# Side-chain changes in a minibinder against a 4'-phosphopantetheinyl transferase family protein

The target is a 4'-phosphopantetheinyl transferase family protein from Bacillales.

Target sequence: MLETYILTIDRDLYEDEYNYLQGHIPIRALERIKKFHYRVDAQRTLLGNILMRYVLYKRNLKHNKELIFSNNQYGKPHLVNLPNVHFNISHSGQYVVCSVDSMPIGVDVEIIKPIDLTIAYNFFSKIEKEYILNSDPGESLAKFYRIWTMKEGYIKREGKGLSIPLESFCIFSLENDNNTVFYEVFQNEKAVCNICASQHTEPRNIYLNLDVLINNYIKILTEYRVP

Starting binder sequence: MDPEDKALLDEVKALAAELVQKRTGDPDATWEALIEDDGDDEGLSPEDAVKVRTVRILLKEFTRSERHPNYDTETFREGARVAIKLLKELL

Structure prediction before any mutation:
């Protein structure tokens, strides 16, 4: 079953919360968080790791006390001891999302921000460019981010990182493929979030705020860890 | 990658590193921080934020082109020249 958890960061972490949560991620993830130049980026990355762990623990409550992570040769994380549990995370602005499925999955969320569209879409396929250019006035930016998040979702599902040029494929052609399905998680005036799945399914979206995530994660840690 | 294109990409990366160093005050910051740190928009004019966001997207795609043996050289070169222009305007 495809599930997507959407955290809205509706406030900053209190210092005690920030310090506590940092104690519950691997040292390599903590080292990455320390490299960010802005607290908002560090906090978002921390919460991405926490959300991912919460989702994976919740999905594997069958007494699995340990999640063993590795990266593929392109840097995509996966579970070594749970090869049939596929996940992917994304964050942008106030949003942190984690998708989980029994088959490879990619998710991308983007805040809709002004950008030079005349330059930005040059890496899209011809059909994708036409889709954006033939838009009614005022829709081109949202359509750009729709295509962008779908293409990033596909690349993430493939797990080959920055090795797949955006112009090398067209999402409209992929939608005709039996092995590729796109799902819109949401699109509103602030943001767009899309999933690239490997199978047709009935997706579920679960929305969280910061308090709910923290309280639920602490509860899970109490059940699976000796204090 | 074609040596001329590698030289263009190296120039983009050097200007991007300079921008990040200027904005963060970190003399050891590298160009990768520009595509990793979403907080770069803080303190920028709306016009400059558009430039930074555009450069970020271009730089992601240039990294993909560098790793792909059959990248579109015309698209890369046009994008690289634009990225250099935008980065110089930001500096």
């Amino acid at each position: 079953m495809l599930e997507t958890y959407i955290l809205t960061i509706d406030r900053d972490l209190y210092e005690d919360e920030y310090n506590y949560l940092q104690g519950h991620i691997p040292i390599r993830a903590l080292e990455r968080i320390k490299k960010f130049h802005y607290r908002v980026d560090a906090q978002r990355t921390l919460l991405g790791n926490i959300l991912m762990r919460y989702v994976l623990y919740k999905r594997n409550l069958k007494h699995n006390k340990e999640l063993i992570f590795s990266n593929n040769q392109y840097g995509k994380p996966h579970l070594v001891n749970l090869p049939n549990v596929h996940f992917n995370i994304s964050h942008s602005g106030q949003y942190v999302v984690c998708s989980v499925d029994s088959m490879p999955i990619g998710v991308d969320v983007e805040i809709i921000k002004p950008i030079d569209l005349t330059i930005a879409y040059n890496f899209f396929s011809k059909i994708e460019k036409e889709y954006i250019l033939n838009s009614d006035p005022g829709e081109s930016l949202a359509k750009f981010y729709r295509i962008w998040t779908m293409k990033e979702g596909y690349i993430k599902r493939e797990g080959k990182g920055l090795s797949i040029p955006l112009e090398s494929f067209c999402i409209f052609s992929l939608e005709n493929d039996n092995n590729t399905v796109f799902y819109e998680v949401f699109q509103n005036e602030k943001a767009v979030c899309n999933i690239c799945a490997s199978q047709h399914t009935e997706p579920r979206n679960i929305y969280l705020n910061l308090d709910v995530l923290i309280n639920n994660y602490i509860k899970i840690l109490t059940e699976y860890r000796v204090p | 990658m074609d040596p001329e294109d590698k030289a263009l990409l190296d120039e983009v990366k050097a200007l991007a590193a300079e921008l990040v160093q200027k904005r963060t005050g970190d003399p050891d910051a590298t160009w990768e921080a520009l595509i990793e740190d979403d907080g770069d928009d803080e303190g920028l004019s709306p016009e400059d934020a558009v430039k930074v966001r555009t450069v970020r997207i271009l730089l992601k795609e240039f990294t993909r082109s560098e790793r792909h043996p059959n990248y579109d050289t015309e698209t890369f070169r046009e994008g690289a020249r634009v990225a250099i222009k935008l980065l110089k305007e930001l500096l």

All structures and outcomes here are predicted by a structural model, and none has been measured.

Mutant 1. D38→E changes a loop residue in the starting binder, the first baseline. The aspartate makes a backbone hydrogen bond with target D41 and a salt bridge with target R44. Predicted affinity rises, and this mutant becomes the baseline. Glutamate makes the same contacts, while binder D37 now rests against target H37, so the longer side chain may let the loop settle differently.

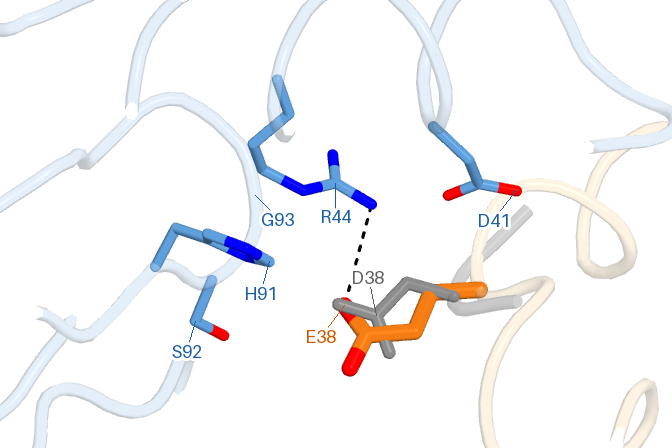
D38→E near target D41 and R44, with the old side chain gray, the new one orange and target residues blue. These views use one predicted model apiece and draw its polar contacts as dashes; the discussion ignores those that don't recur across predictions.

Mutant 2. R64→L replaces a helix 3 arginine that forms a salt bridge with target E152 and touches target L162, P165 and L166. Predicted affinity holds steady, and the baseline keeps R64. Leucine gives up the salt bridge but lies against target I155, I164, P165 and L166. This nonpolar packing, along with new contacts elsewhere, plausibly compensates.

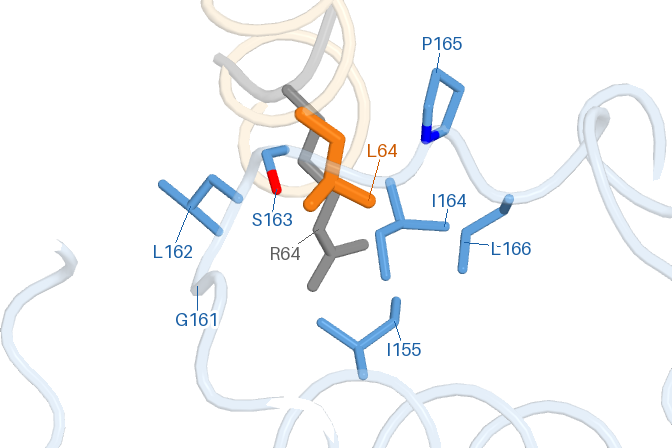
R64→L among target I155, I164, P165 and L166.

Mutant 3. R53→W alters a helix 3 arginine that touches target K113 and I115 and hydrogen-bonds to the backbone of target P114. The result is a predicted loss, so R53 stays. Tryptophan hydrogen-bonds to target E110 and reaches target F144 and Y145, but the binder shifts, and its D26 and D37 lose their hydrogen bonds to target H37. Accommodating the bulky ring probably costs more than is gained by removing a positive charge beside target K113.

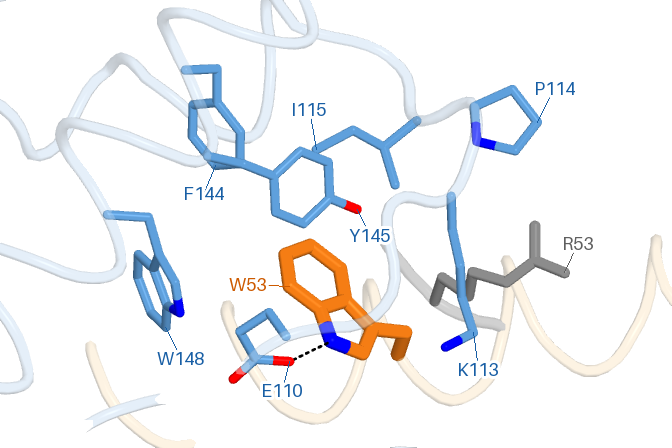
R53→W with target E110, K113, F144 and Y145.

Mutant 4. H68→K changes a binder loop residue that rests on target P165. Predicted affinity falls, and the change is dropped. Lysine still touches that proline; elsewhere, binder D41 gains a salt bridge with target K113, and binder D37 loses its packing against target H37. These contacts do not clearly explain the loss.

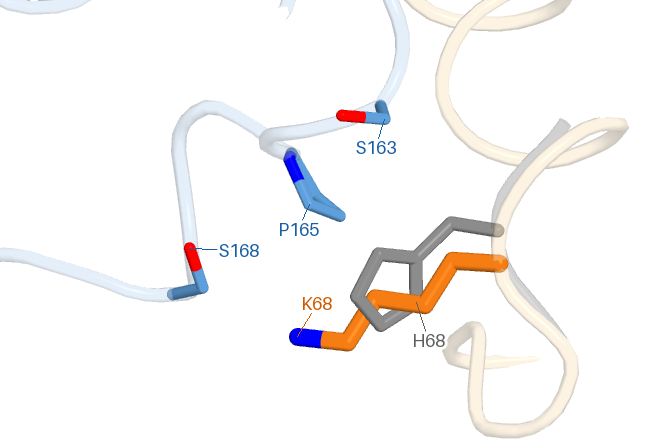
H68→K beside target S163 and P165.

Mutant 5. R64→V returns to the helix 3 arginine that pairs with target E152 and lies along target L162, P165 and L166. There is a predicted loss, and the baseline stands. Valine touches only target L162. Like leucine it forfeits the salt bridge, but it seems too short to make up for that with packing.

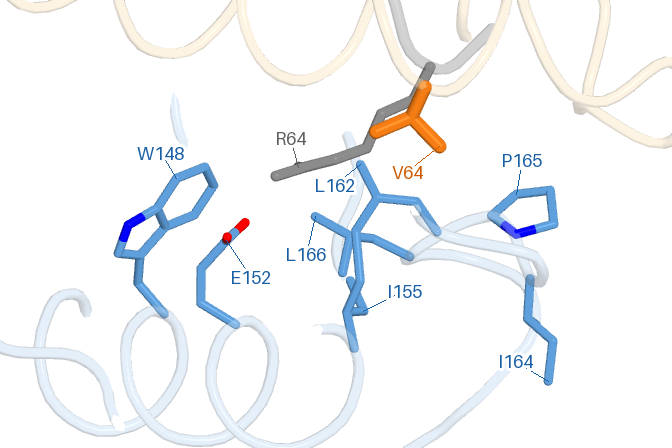
R64→V with target E152, L162 and L166.

Mutant 6. R67→V replaces a helix 3 arginine that leans on target L162. Predicted affinity is essentially unchanged, so R67 remains. Valine touches the same leucine, suggesting that this contact needs neither length nor charge.

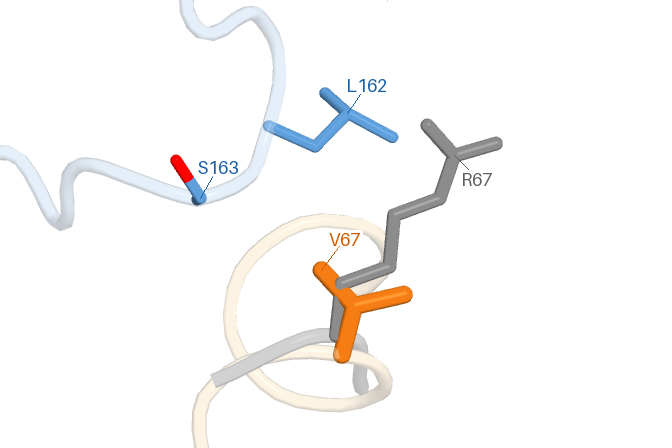
R67→V next to target L162 and S163.

Mutant 7. D37→E lengthens a binder loop residue that hydrogen-bonds to target H37, touches target H37 and Y38, and sits near the like charge of target D41. A predicted gain makes this the new baseline. Glutamate hydrogen-bonds to both the side chain and backbone of target H37 and lies against target F36, H37 and D41. The extra reach probably anchors the loop better, although the two negative charges remain close.

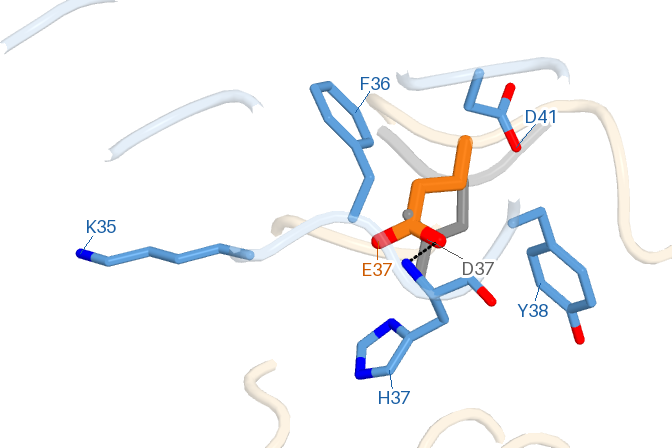
D37→E with target F36, H37, Y38 and D41.

Mutant 8. T54→V changes a helix 3 threonine that hydrogen-bonds to the backbone of target D116 and touches target D116 and I119. Predicted affinity falls sharply, and T54 is retained. The model cannot place this mutant reliably, so there are no new contacts to read. Valine has nearly threonine's shape but a methyl in place of the hydroxyl, which suggests that the hydrogen bond matters greatly.

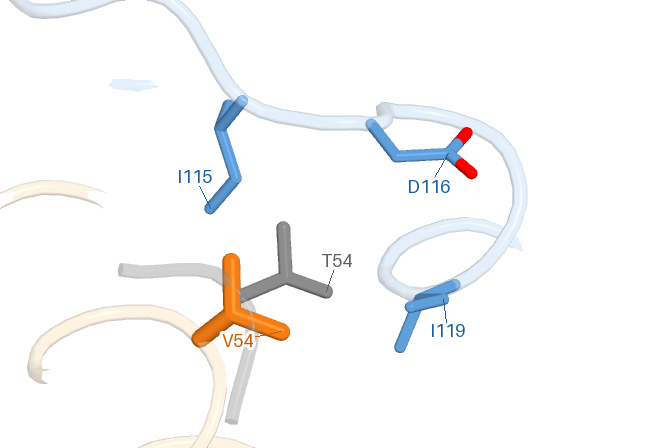
T54→V near target I115, D116 and I119.

Mutant 9. V50→A trims a helix 3 residue lying across target P114, I115 and D116. Neither a gain nor a loss is predicted, and the baseline keeps valine. Alanine reaches only target P114, so the other contacts apparently contribute little.

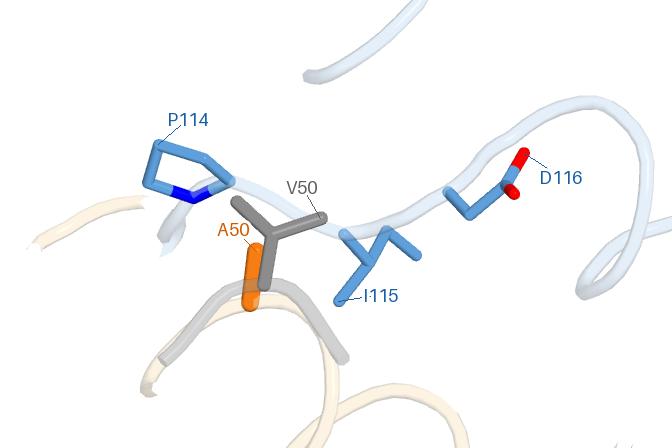
V50→A beside target P114, I115 and D116.

Mutant 10. E38→D restores the original loop residue where glutamate has a backbone hydrogen bond with target D41 and a salt bridge with target R44. Predicted affinity stays level, and E38 is kept. Aspartate preserves both interactions, with its charge close to that of target D41. The earlier advantage of glutamate may depend on its neighbor, since binder position 37 has changed in the meantime.

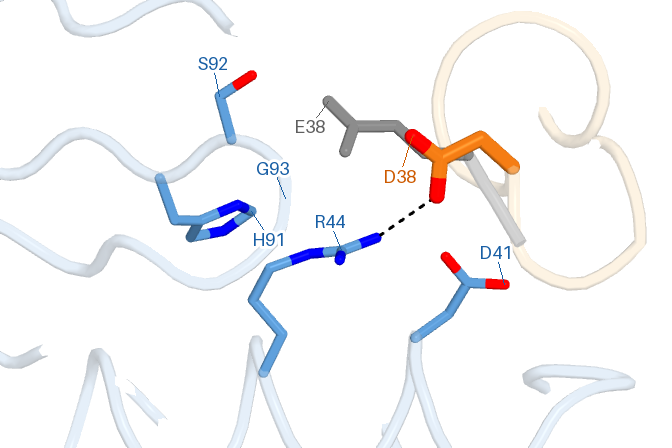
E38→D near target D41 and R44.

Mutant 11. I57→F replaces a helix 3 isoleucine seated among target I115, A120, F144 and W148. Predicted affinity rises, and the change joins the baseline. Phenylalanine keeps those partners and adds target F123 and L166. The larger ring likely fills this hydrophobic, partly aromatic pocket more fully, outweighing some packing lost by binder V50, R53 and T54.

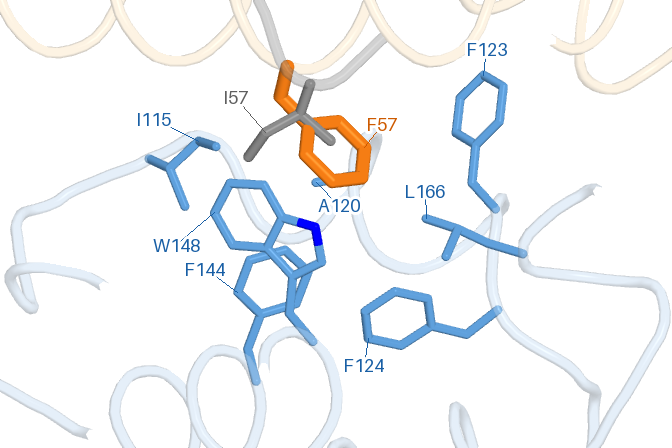
I57→F among target I115, F123, F144, W148 and L166.

Mutant 12. H68→N puts an amide in place of the binder's loop histidine, which touches target P165. Predicted affinity hardly moves, so H68 stays. Asparagine keeps the proline contact, while binder F62 parts from target F123. Given the result with lysine on an earlier baseline, the position may prefer a compact, uncharged side chain.

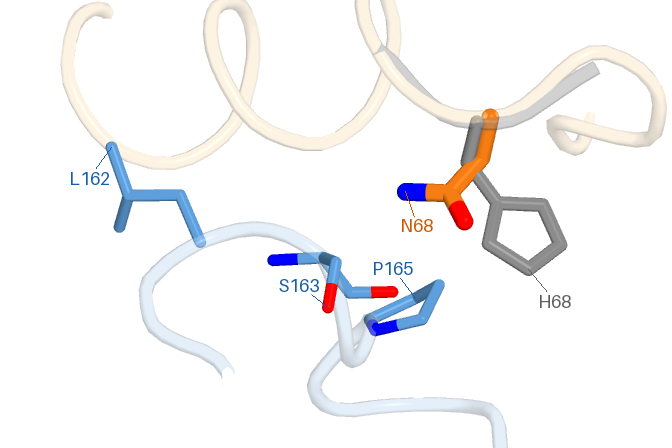
H68→N with target L162, S163 and P165.

Mutant 13. E78→I changes a helix 4 glutamate that touches target I119. The mutant matches the baseline in predicted affinity and is set aside. Isoleucine finds no consistent partner on the target, while binder T54 regains contact with target I119. Position 78 appears peripheral.

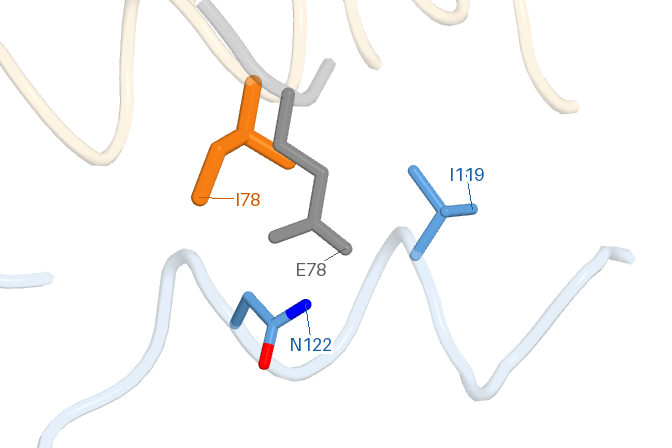
E78→I near target I119 and N122.

Mutant 14. T54→K replaces the helix 3 threonine that sits against target D116 and hydrogen-bonds to its backbone. A large predicted loss follows, and the baseline is unchanged. Lysine touches target F123 instead, the binder moves, and its F57 loses target I115, A120 and F144. As with valine, the missing hydroxyl is a likely cause, here perhaps compounded by a side chain too long for the site.

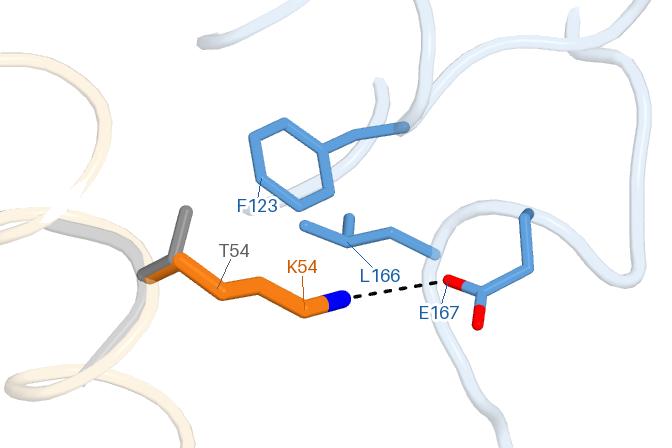
T54→K with target F123, L166 and E167, the old binder overlaid on the new pose.

Mutant 15. F62→I swaps out a helix 3 ring that rests against target F123. Predicted affinity is about the same, and F62 is kept. Isoleucine meets the same target residue while contacts elsewhere rearrange, so an aromatic ring seems unnecessary here.

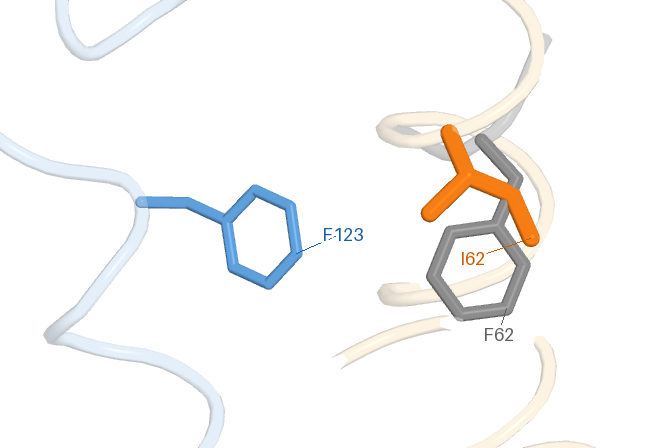
F62→I beside target F123.

The best design is mutant 11, which carries D37→E, D38→E and I57→F. It shows a large predicted gain over the start, and its interface is modelled with confidence.

Final binder sequence: MDPEDKALLDEVKALAAELVQKRTGDPDATWEALIEEEGDDEGLSPEDAVKVRTVRFLLKEFTRSERHPNYDTETFREGARVAIKLLKELL

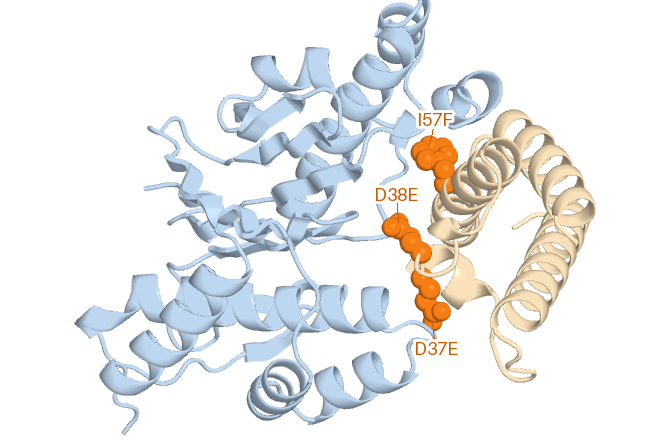
The final complex, with the target pale blue, the binder pale orange and side chains that differ from the start as orange spheres.

The predictions favor a binder anchored by helix 3, with threonine at position 54 to hydrogen-bond to the backbone of target D116 and phenylalanine at 57 to fill the pocket around target F144 and W148. Binder position 64 needs enough reach for the patch around target P165 and L166, which arginine or leucine supplies. In the binder's loop, glutamate is favored at 37, facing target H37, while its advantage at 38 appears to depend on context. Binder positions 50, 62, 67 and 78 tolerate the nonpolar replacements tried. The predictions argue most strongly against valine or lysine at binder position 54, and also against tryptophan at 53, valine at 64 and lysine at 68.